# A nanobody on the strands of a YabP/YqfC family sporulation protein

The surface we are looking at belongs to a YabP/YqfC family sporulation protein from Eubacteriales. It is made mostly of strands, with hydrophobic and aromatic side chains lying beside a short acidic stretch, and a 118-residue nanobody covers it using all three CDR loops.

Here is the target, possibly one domain of the full protein: MKEKLPKIQLPRENNLAIYTPRIILQRNRQAIVEGCERILIYDENMIRLQAKKQEICFYGSGLSLQSFQAKSMIIAGTIDKIEYFG

And here is the starting nanobody: QVQLVESGGGLVRPGGSLRLSCAASGSTESIIRMGWYRQAPGKQRELVARISTYGYIRYADSVKGRFTISRDNAKNAVYLQMNSLKPEDTAVYYCNALEFGGTPSDYWGQGTQVTVSS

Computed backbone of the complex, before any changes:
């Protein structure tokens, strides 16, 4: 009798909303932030977002923000640092 | 659309004080930041102070310790207390509001003249 290893199934992409906030980075030039509820700071060198009970701060230069989908934001520019505040 | 109405400018001697006021009206529920910029003749408009809807404040280095920004969210109004005024503070001061309705949009007041001279 052969016993196979159990298959490990990761959550589907559509179910990833329970793992917010989620940040998808493309190098240091773009971030997609899922789970954003509020914009706390919006400056060309600093964007600070509220996601549930966490605040996430992006530091850099030439930063811009636009809505992407429901509760998702795109940050573009040069991103130098990301800080989490709980 | 957002309309901004400024008041409080004038002529003052060095070391004096002025208080600027700006009230926003219209579609104000998407405003995320208000502030003050200034422009002297022949110069570019520069940030003086900004305050977010949630209370985060930024000052230009040249005004720190002398100017204080504050706001009243219920009235969508922002205030700039300017103390220890210097001749180099002479400029037209503009109220600014940043609205975010999916993308950012800036709105500007008409400007109020501040002149600091002996």
């Amino acid at each position: 009798m052969k016993e196979k290893l159990p298959k490990i199934q990761l959550p589907r992409e559509n179910n990833l909303a329970i793992y917010t906030p989620r940040i998808i980075l493309q190098r240091n030039r773009q971030a997609i932030v899922e789970g954003c509820e509020r914009i706390l700071i919006y400056d060309e060198n600093m964007i600070r977002l509220q996601a549930k009970k966490q605040e996430i701060c992006f530091y850099g230069s030439g930063l811009s923000l636009q809505s992407f989908q429901a509760k998702s934001m795109i940050i573009a520019g040069t991103i130098d640092k990301i800080e989490y505040f709980g | 659309q957002v309309q901004l109405v400024e008041s409080g400018g004038g002529l003052v001697r060095p070391g004096g004080s002025l208080r600027l006021s700006c009230a926003a009206s219209g579609s104000t529920e998407s405003i995320i930041r208000m502030g003050w910029y200034r422009q002297a003749p022949g110069k570019q408009r520069e940030l003086v102070a900004r305050i977010s809807t949630y209370g985060y404040i930024r000052y230009a280095d040249s005004v720190k310790g002398r100017f204080t920004i504050s706001r009243d969210n219920a009235k969508n109004a922002v205030y700039l207390q300017m103390n220890s005024l210097k001749p180099e503070d002479t400029a037209v001061y503009y109220c600014n509001a940043l609205e975010f309705g999916g993308t950012p949009s800036d709105y500007w007041g008409q400007g109020t003249q501040v002149t600091v001279s002996s």

Numbering runs sequentially along each chain and follows no antibody scheme. Nothing here has been tested at the bench: the structures and all effects on binding are a model's predictions. We compare each mutant with the parent sequence, meaning the best design so far, and every mutation is in the nanobody.

## CDR3 beside target Y42

We begin with T103G and P104L in CDR3, a pair predicted to strengthen binding. T103 only grazes target Q66, and glycine makes no lasting contact. P104 rests on target Y42, while leucine reaches both Y42 and L65, plausibly filling that hydrophobic patch better. Elsewhere, nanobody Y54 gains contacts with target I41 and R48, while I32, R33 and S52 each give up an interaction. We can't divide the credit, and both mutations enter the parent sequence.

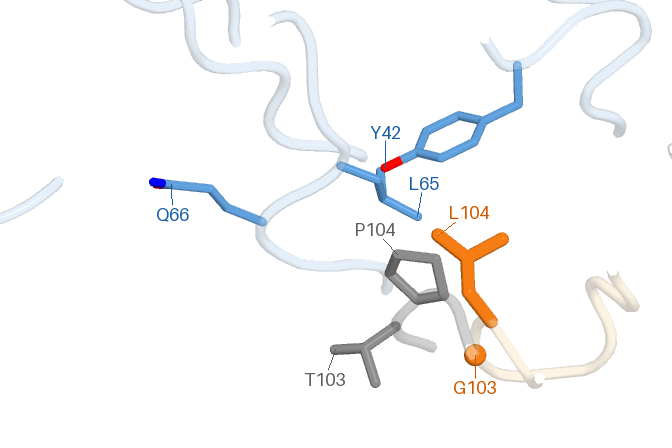
T103G and P104L near target Y42, L65 and Q66, with old side chains in gray, new ones in orange and target residues in blue. Dashes in these pictures mark polar contacts in a single prediction; only those that persist from model to model count as bonds in the text.

## CDR2 and the acidic stretch

Next come Y56R and R58K in CDR2, which are predicted to weaken binding sharply. In the parent, Y56 lies against target I41, D43 and M46, and R58 forms salt bridges with D43 and E44 and a hydrogen bond to N45. The mutant has no reliable pose, so its contacts are unknown. Offering positive charge to an acidic patch seems not to be enough.

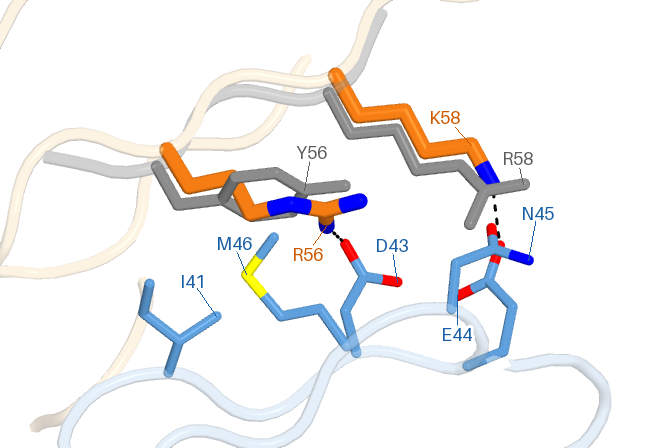
Y56R and R58K beside target I41, D43, E44, N45 and M46.

R50Y, also in CDR2, is predicted to strengthen binding. Arginine forms a salt bridge with target D43; tyrosine instead hydrogen-bonds to it and packs against it. Nanobody Y56 gains a hydrogen bond to D43 too, and R58 now packs on it. The benefit may come from this closer fit around the aspartate. We keep Y50.

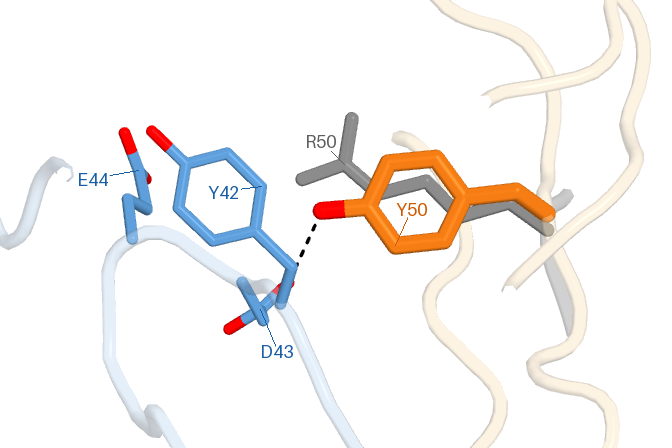
R50Y with target Y42, D43 and E44.

## Along the strand from target I39 to D43

Now we combine R33E in CDR1 with Y54H in CDR2, and predicted binding becomes much weaker. The parent's R33 hydrogen-bonds to the backbone of target Y42. Its Y54 packs on L40 and I41 and hydrogen-bonds to R48 and E55. The model cannot place the mutant with confidence. Glutamate near target D43 could be repelled, but either mutation may be responsible.

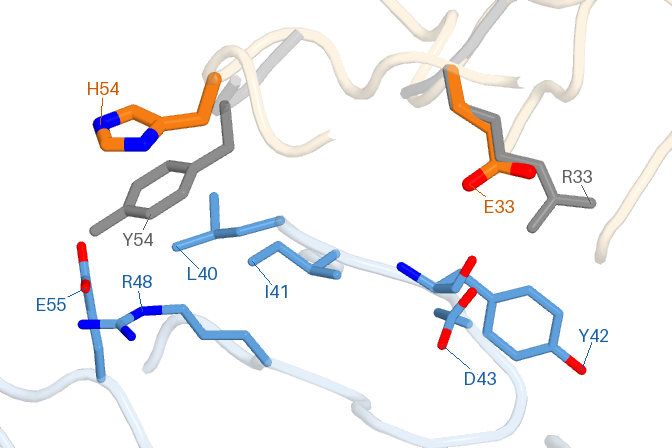
R33E and Y54H laid onto the parent's pose, with target L40, I41, Y42, D43, R48 and E55.

Pairing R33G with Y56N is also predicted to weaken binding greatly, and leaves no dependable pose. Glycine has no side chain to bond with the target's Y42 backbone, and asparagine is probably too small to cover I41, D43 and M46 as tyrosine does.

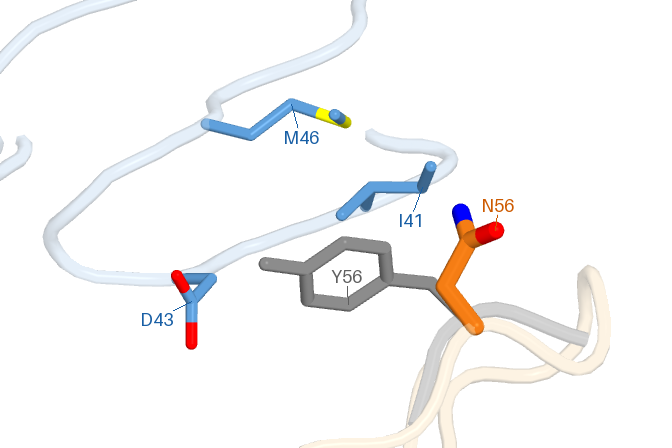
Y56N laid onto the parent's pose, near target I41, D43 and M46.

With I32V in CDR1 and L104D in CDR3, the model predicts far weaker binding. I32 normally touches target I39, and L104 sits on Y42 and L65. The mutant's placement is uncertain. A carboxylate on that hydrophobic patch is likely to be costly, though the shorter valine may contribute.

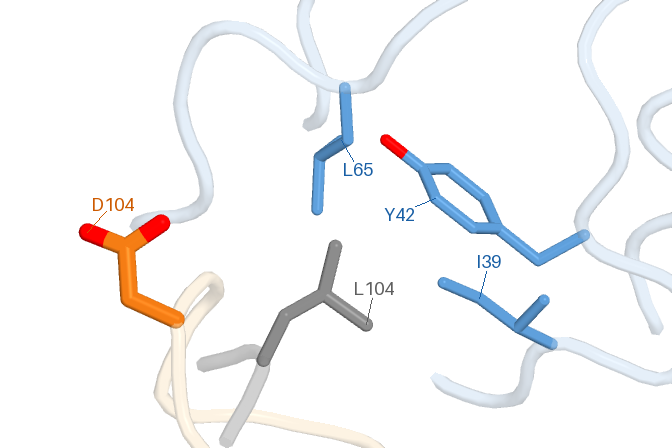
L104D laid onto the parent's pose, near target I39, Y42 and L65.

What about Y56G alone? It is predicted to weaken binding severely, and no convincing pose remains. Glycine removes both the ring lying on target I41, D43 and M46 and the hydroxyl available to D43. With only one mutation, we can assign the loss to position 56.

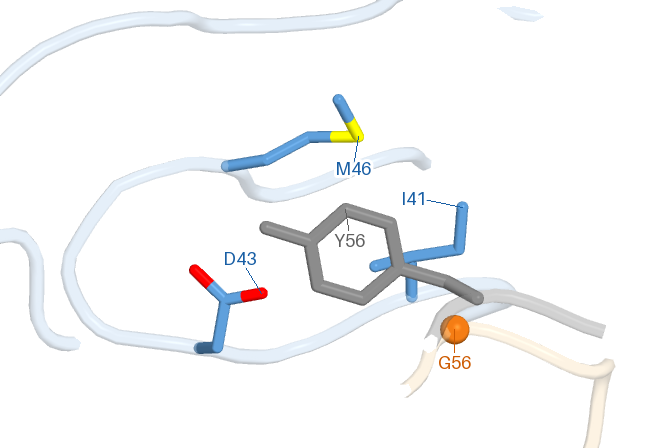
Y56G with target I41, D43 and M46.

S30N in CDR1 together with Y54V in CDR2 is predicted to strengthen binding. Neither serine nor asparagine at 30 holds a contact with the target. Valine at 54 keeps the packing on target L40 and I41 but gives up tyrosine's contacts with R48 and E55, so those appear dispensable. A compact hydrophobic group may suit the spot, although lost contacts hardly explain a gain, and neither mutation is tested alone. Both are carried forward.

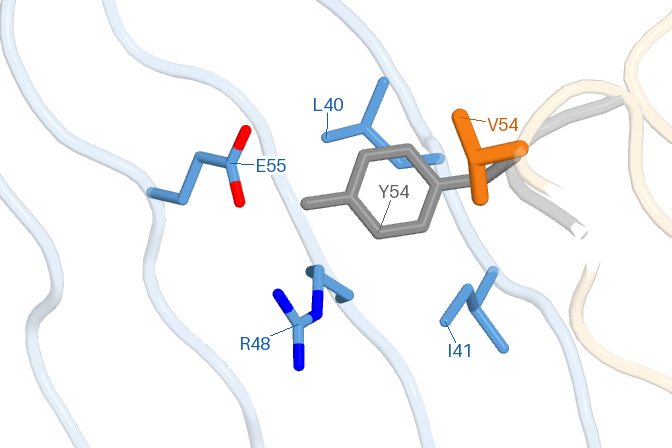
Y54V with target L40, I41, R48 and E55.

Back at position 56, Y56I is predicted to weaken binding by a wide margin, with no trustworthy pose. Isoleucine could in principle pack on target I41 and M46, but it lacks the flat ring and cannot hydrogen-bond to D43. Hydrophobicity alone apparently does not replace this tyrosine.

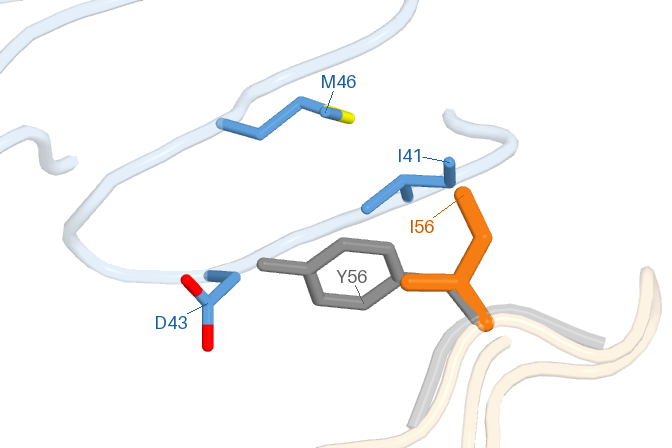
Y56I laid onto the parent's pose, beside target I41, D43 and M46.

## Around target Y42

In CDR3, L98Y is predicted to weaken binding a great deal. Leucine packs against target Y42, and so does the new tyrosine, so the contacts don't explain the drop. Perhaps the larger, stiffer ring fits poorly.

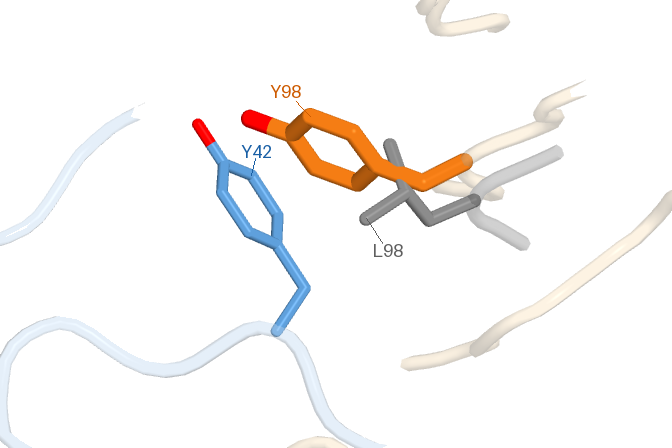
L98Y beside target Y42.

Further along the loop, L104Y brings a large predicted weakening. Leucine spans target Y42 and L65, whereas tyrosine keeps only Y42. A bigger side chain covers less of the patch here, possibly because its shape is ill suited to it.

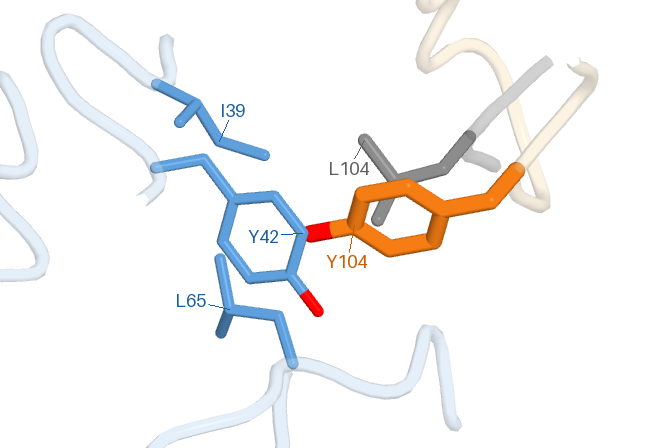
L104Y with target I39, Y42 and L65.

The mutant carrying R33P and Y56H is predicted to bind much more weakly, and its position on the target is unresolved. Proline cannot donate arginine's hydrogen bond to the target's Y42 backbone. Histidine is aromatic, but may be too short and polar to take over tyrosine's place on I41, D43 and M46.

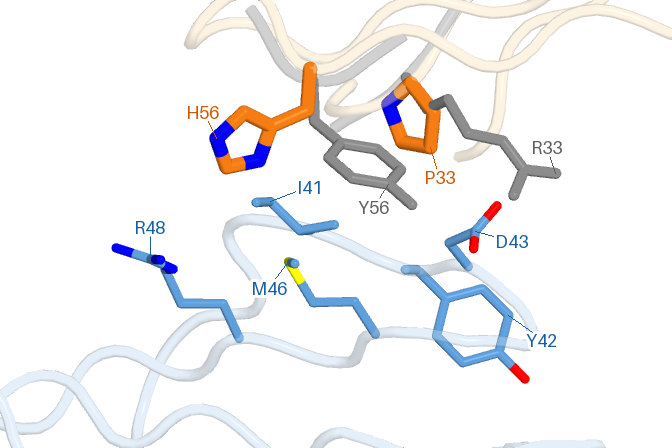
R33P and Y56H laid onto the parent's pose, with target I41, Y42, D43, M46 and R48.

L98S, too, is predicted to weaken binding heavily. Serine loses leucine's contact with target Y42, and the neighbors suffer: nanobody F100 leaves target F68, and L104 leaves L65. New contacts from nanobody I32 to Y42 and from S52 to the L40 backbone do not compensate. Taken with L98Y, this suggests that position 98 needs a medium-sized hydrophobic side chain, which may help seat CDR3.

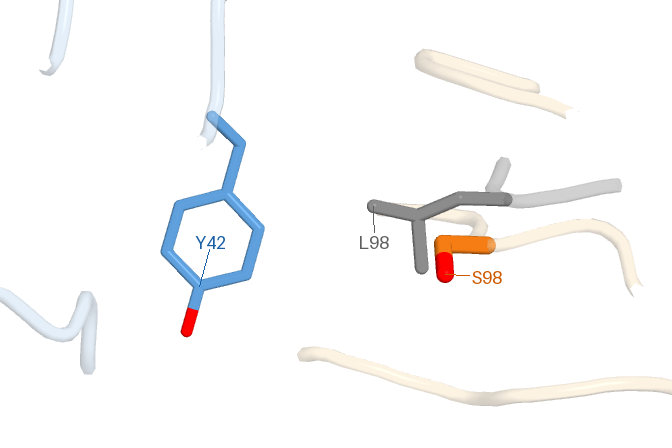
L98S beside target Y42.

## CDR2 and its neighboring loops, from target L40 to L65

Y50H and S52T, both in CDR2, are together predicted to weaken binding. Histidine retains the hydrogen bond to target D43. Threonine packs on I41, where serine only brushes L40 and I41. These contacts give no clear reason for the loss, and we cannot tell which mutation causes it.

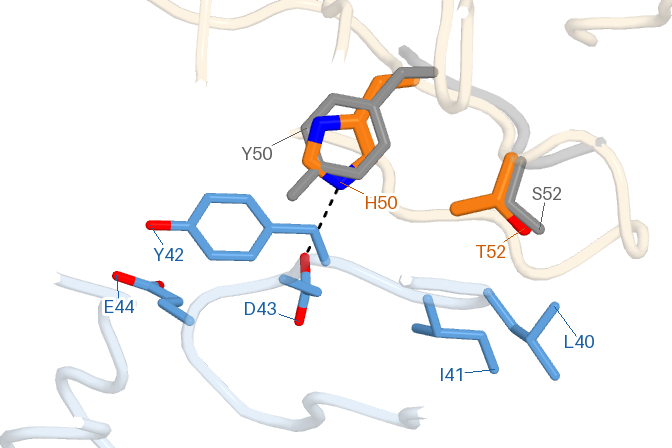
Y50H and S52T with target L40, I41, Y42, D43 and E44.

For V54D, the prediction is a steep weakening of binding. Aspartate still touches target L40 and I41, and adds a salt bridge with R48 and a backbone hydrogen bond with L40. Nanobody I32, S52 and T53 gain contacts as well. But the new charge sits close to target E55, and nanobody L104 loses L65. Repulsion, and the cost of holding a charge against hydrophobic residues, probably outweigh the additions.

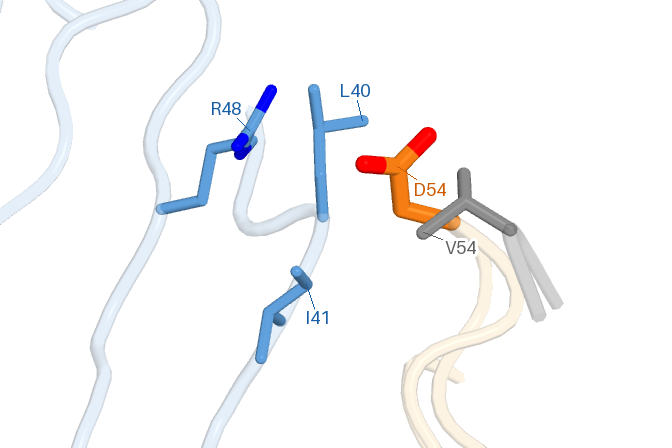
V54D with target L40, I41 and R48.

Combining R33K in CDR1 with L104F in CDR3 is predicted to weaken binding. Lysine preserves the hydrogen bond to the target's Y42 backbone, and phenylalanine keeps Y42 and L65 while adding I39. The contacts therefore leave this result unexplained, and either mutation could be behind it.

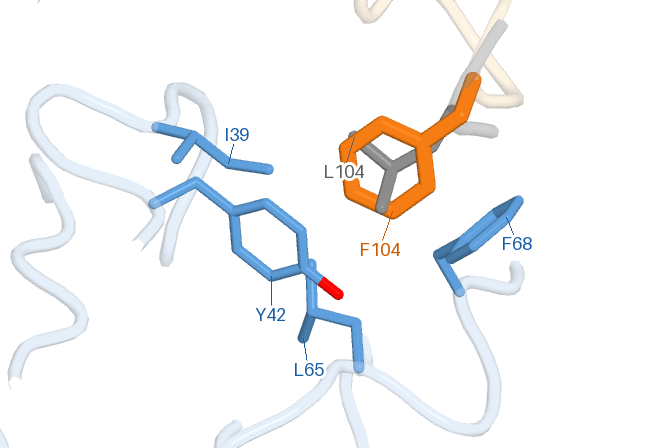
L104F with target I39, Y42, L65 and F68.

Y50R restores the starting residue in CDR2 and is predicted to weaken binding. A salt bridge with target D43 replaces tyrosine's hydrogen bond, and nanobody Y56 loses its own hydrogen bond to D43. This mirrors R50Y and supports the idea that Y50 helps its neighbor engage the aspartate.

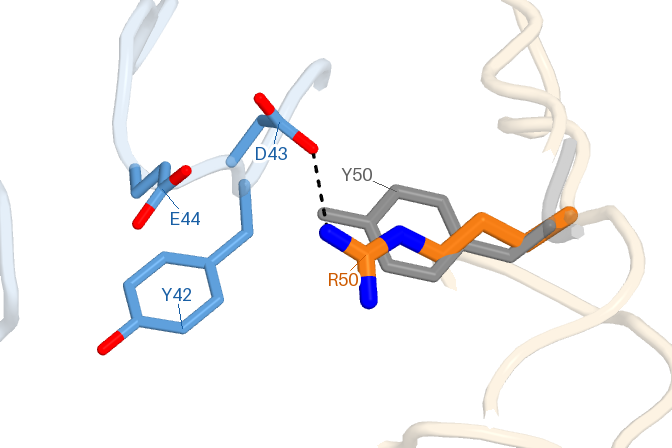
Y50R with target Y42, D43 and E44.

## The whole interface

The best design carries S30N, R50Y, Y54V, T103G and P104L. It is predicted to bind far more strongly than the starting nanobody, although confidence in its modelled interface is only moderate.

Its sequence is: QVQLVESGGGLVRPGGSLRLSCAASGSTENIIRMGWYRQAPGKQRELVAYISTVGYIRYADSVKGRFTISRDNAKNAVYLQMNSLKPEDTAVYYCNALEFGGGLSDYWGQGTQVTVSS

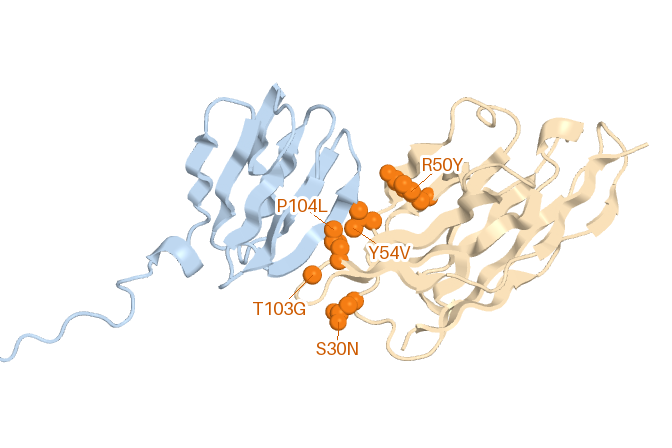
The whole complex, with the target in pale blue, the nanobody in pale orange and side chains that differ from the start as orange spheres.

So what does this target want? Around its D43, the predictions favor tyrosines at nanobody positions 50 and 56, each offering a hydrogen bond, with Y56 also covering target I41 and M46. They favor leucines at 98 and 104 against target Y42, the latter reaching L65, and an uncharged residue such as valine at 54 over L40 and I41.

The best design also retains R33 on the target's Y42 backbone, R58 on D43, E44 and N45, I32 on I39, and F100 on I39, L65, F68 and M73. The evidence for these is thinner, since the first three change only in pairs and F100 is never mutated.

The predictions argue against replacing Y56, against tyrosine or serine at 98, against tyrosine at 104 and against aspartate at 54. On this surface, they favor a close fit of ring and hydrophobic side chains over extra bulk or an extra salt bridge.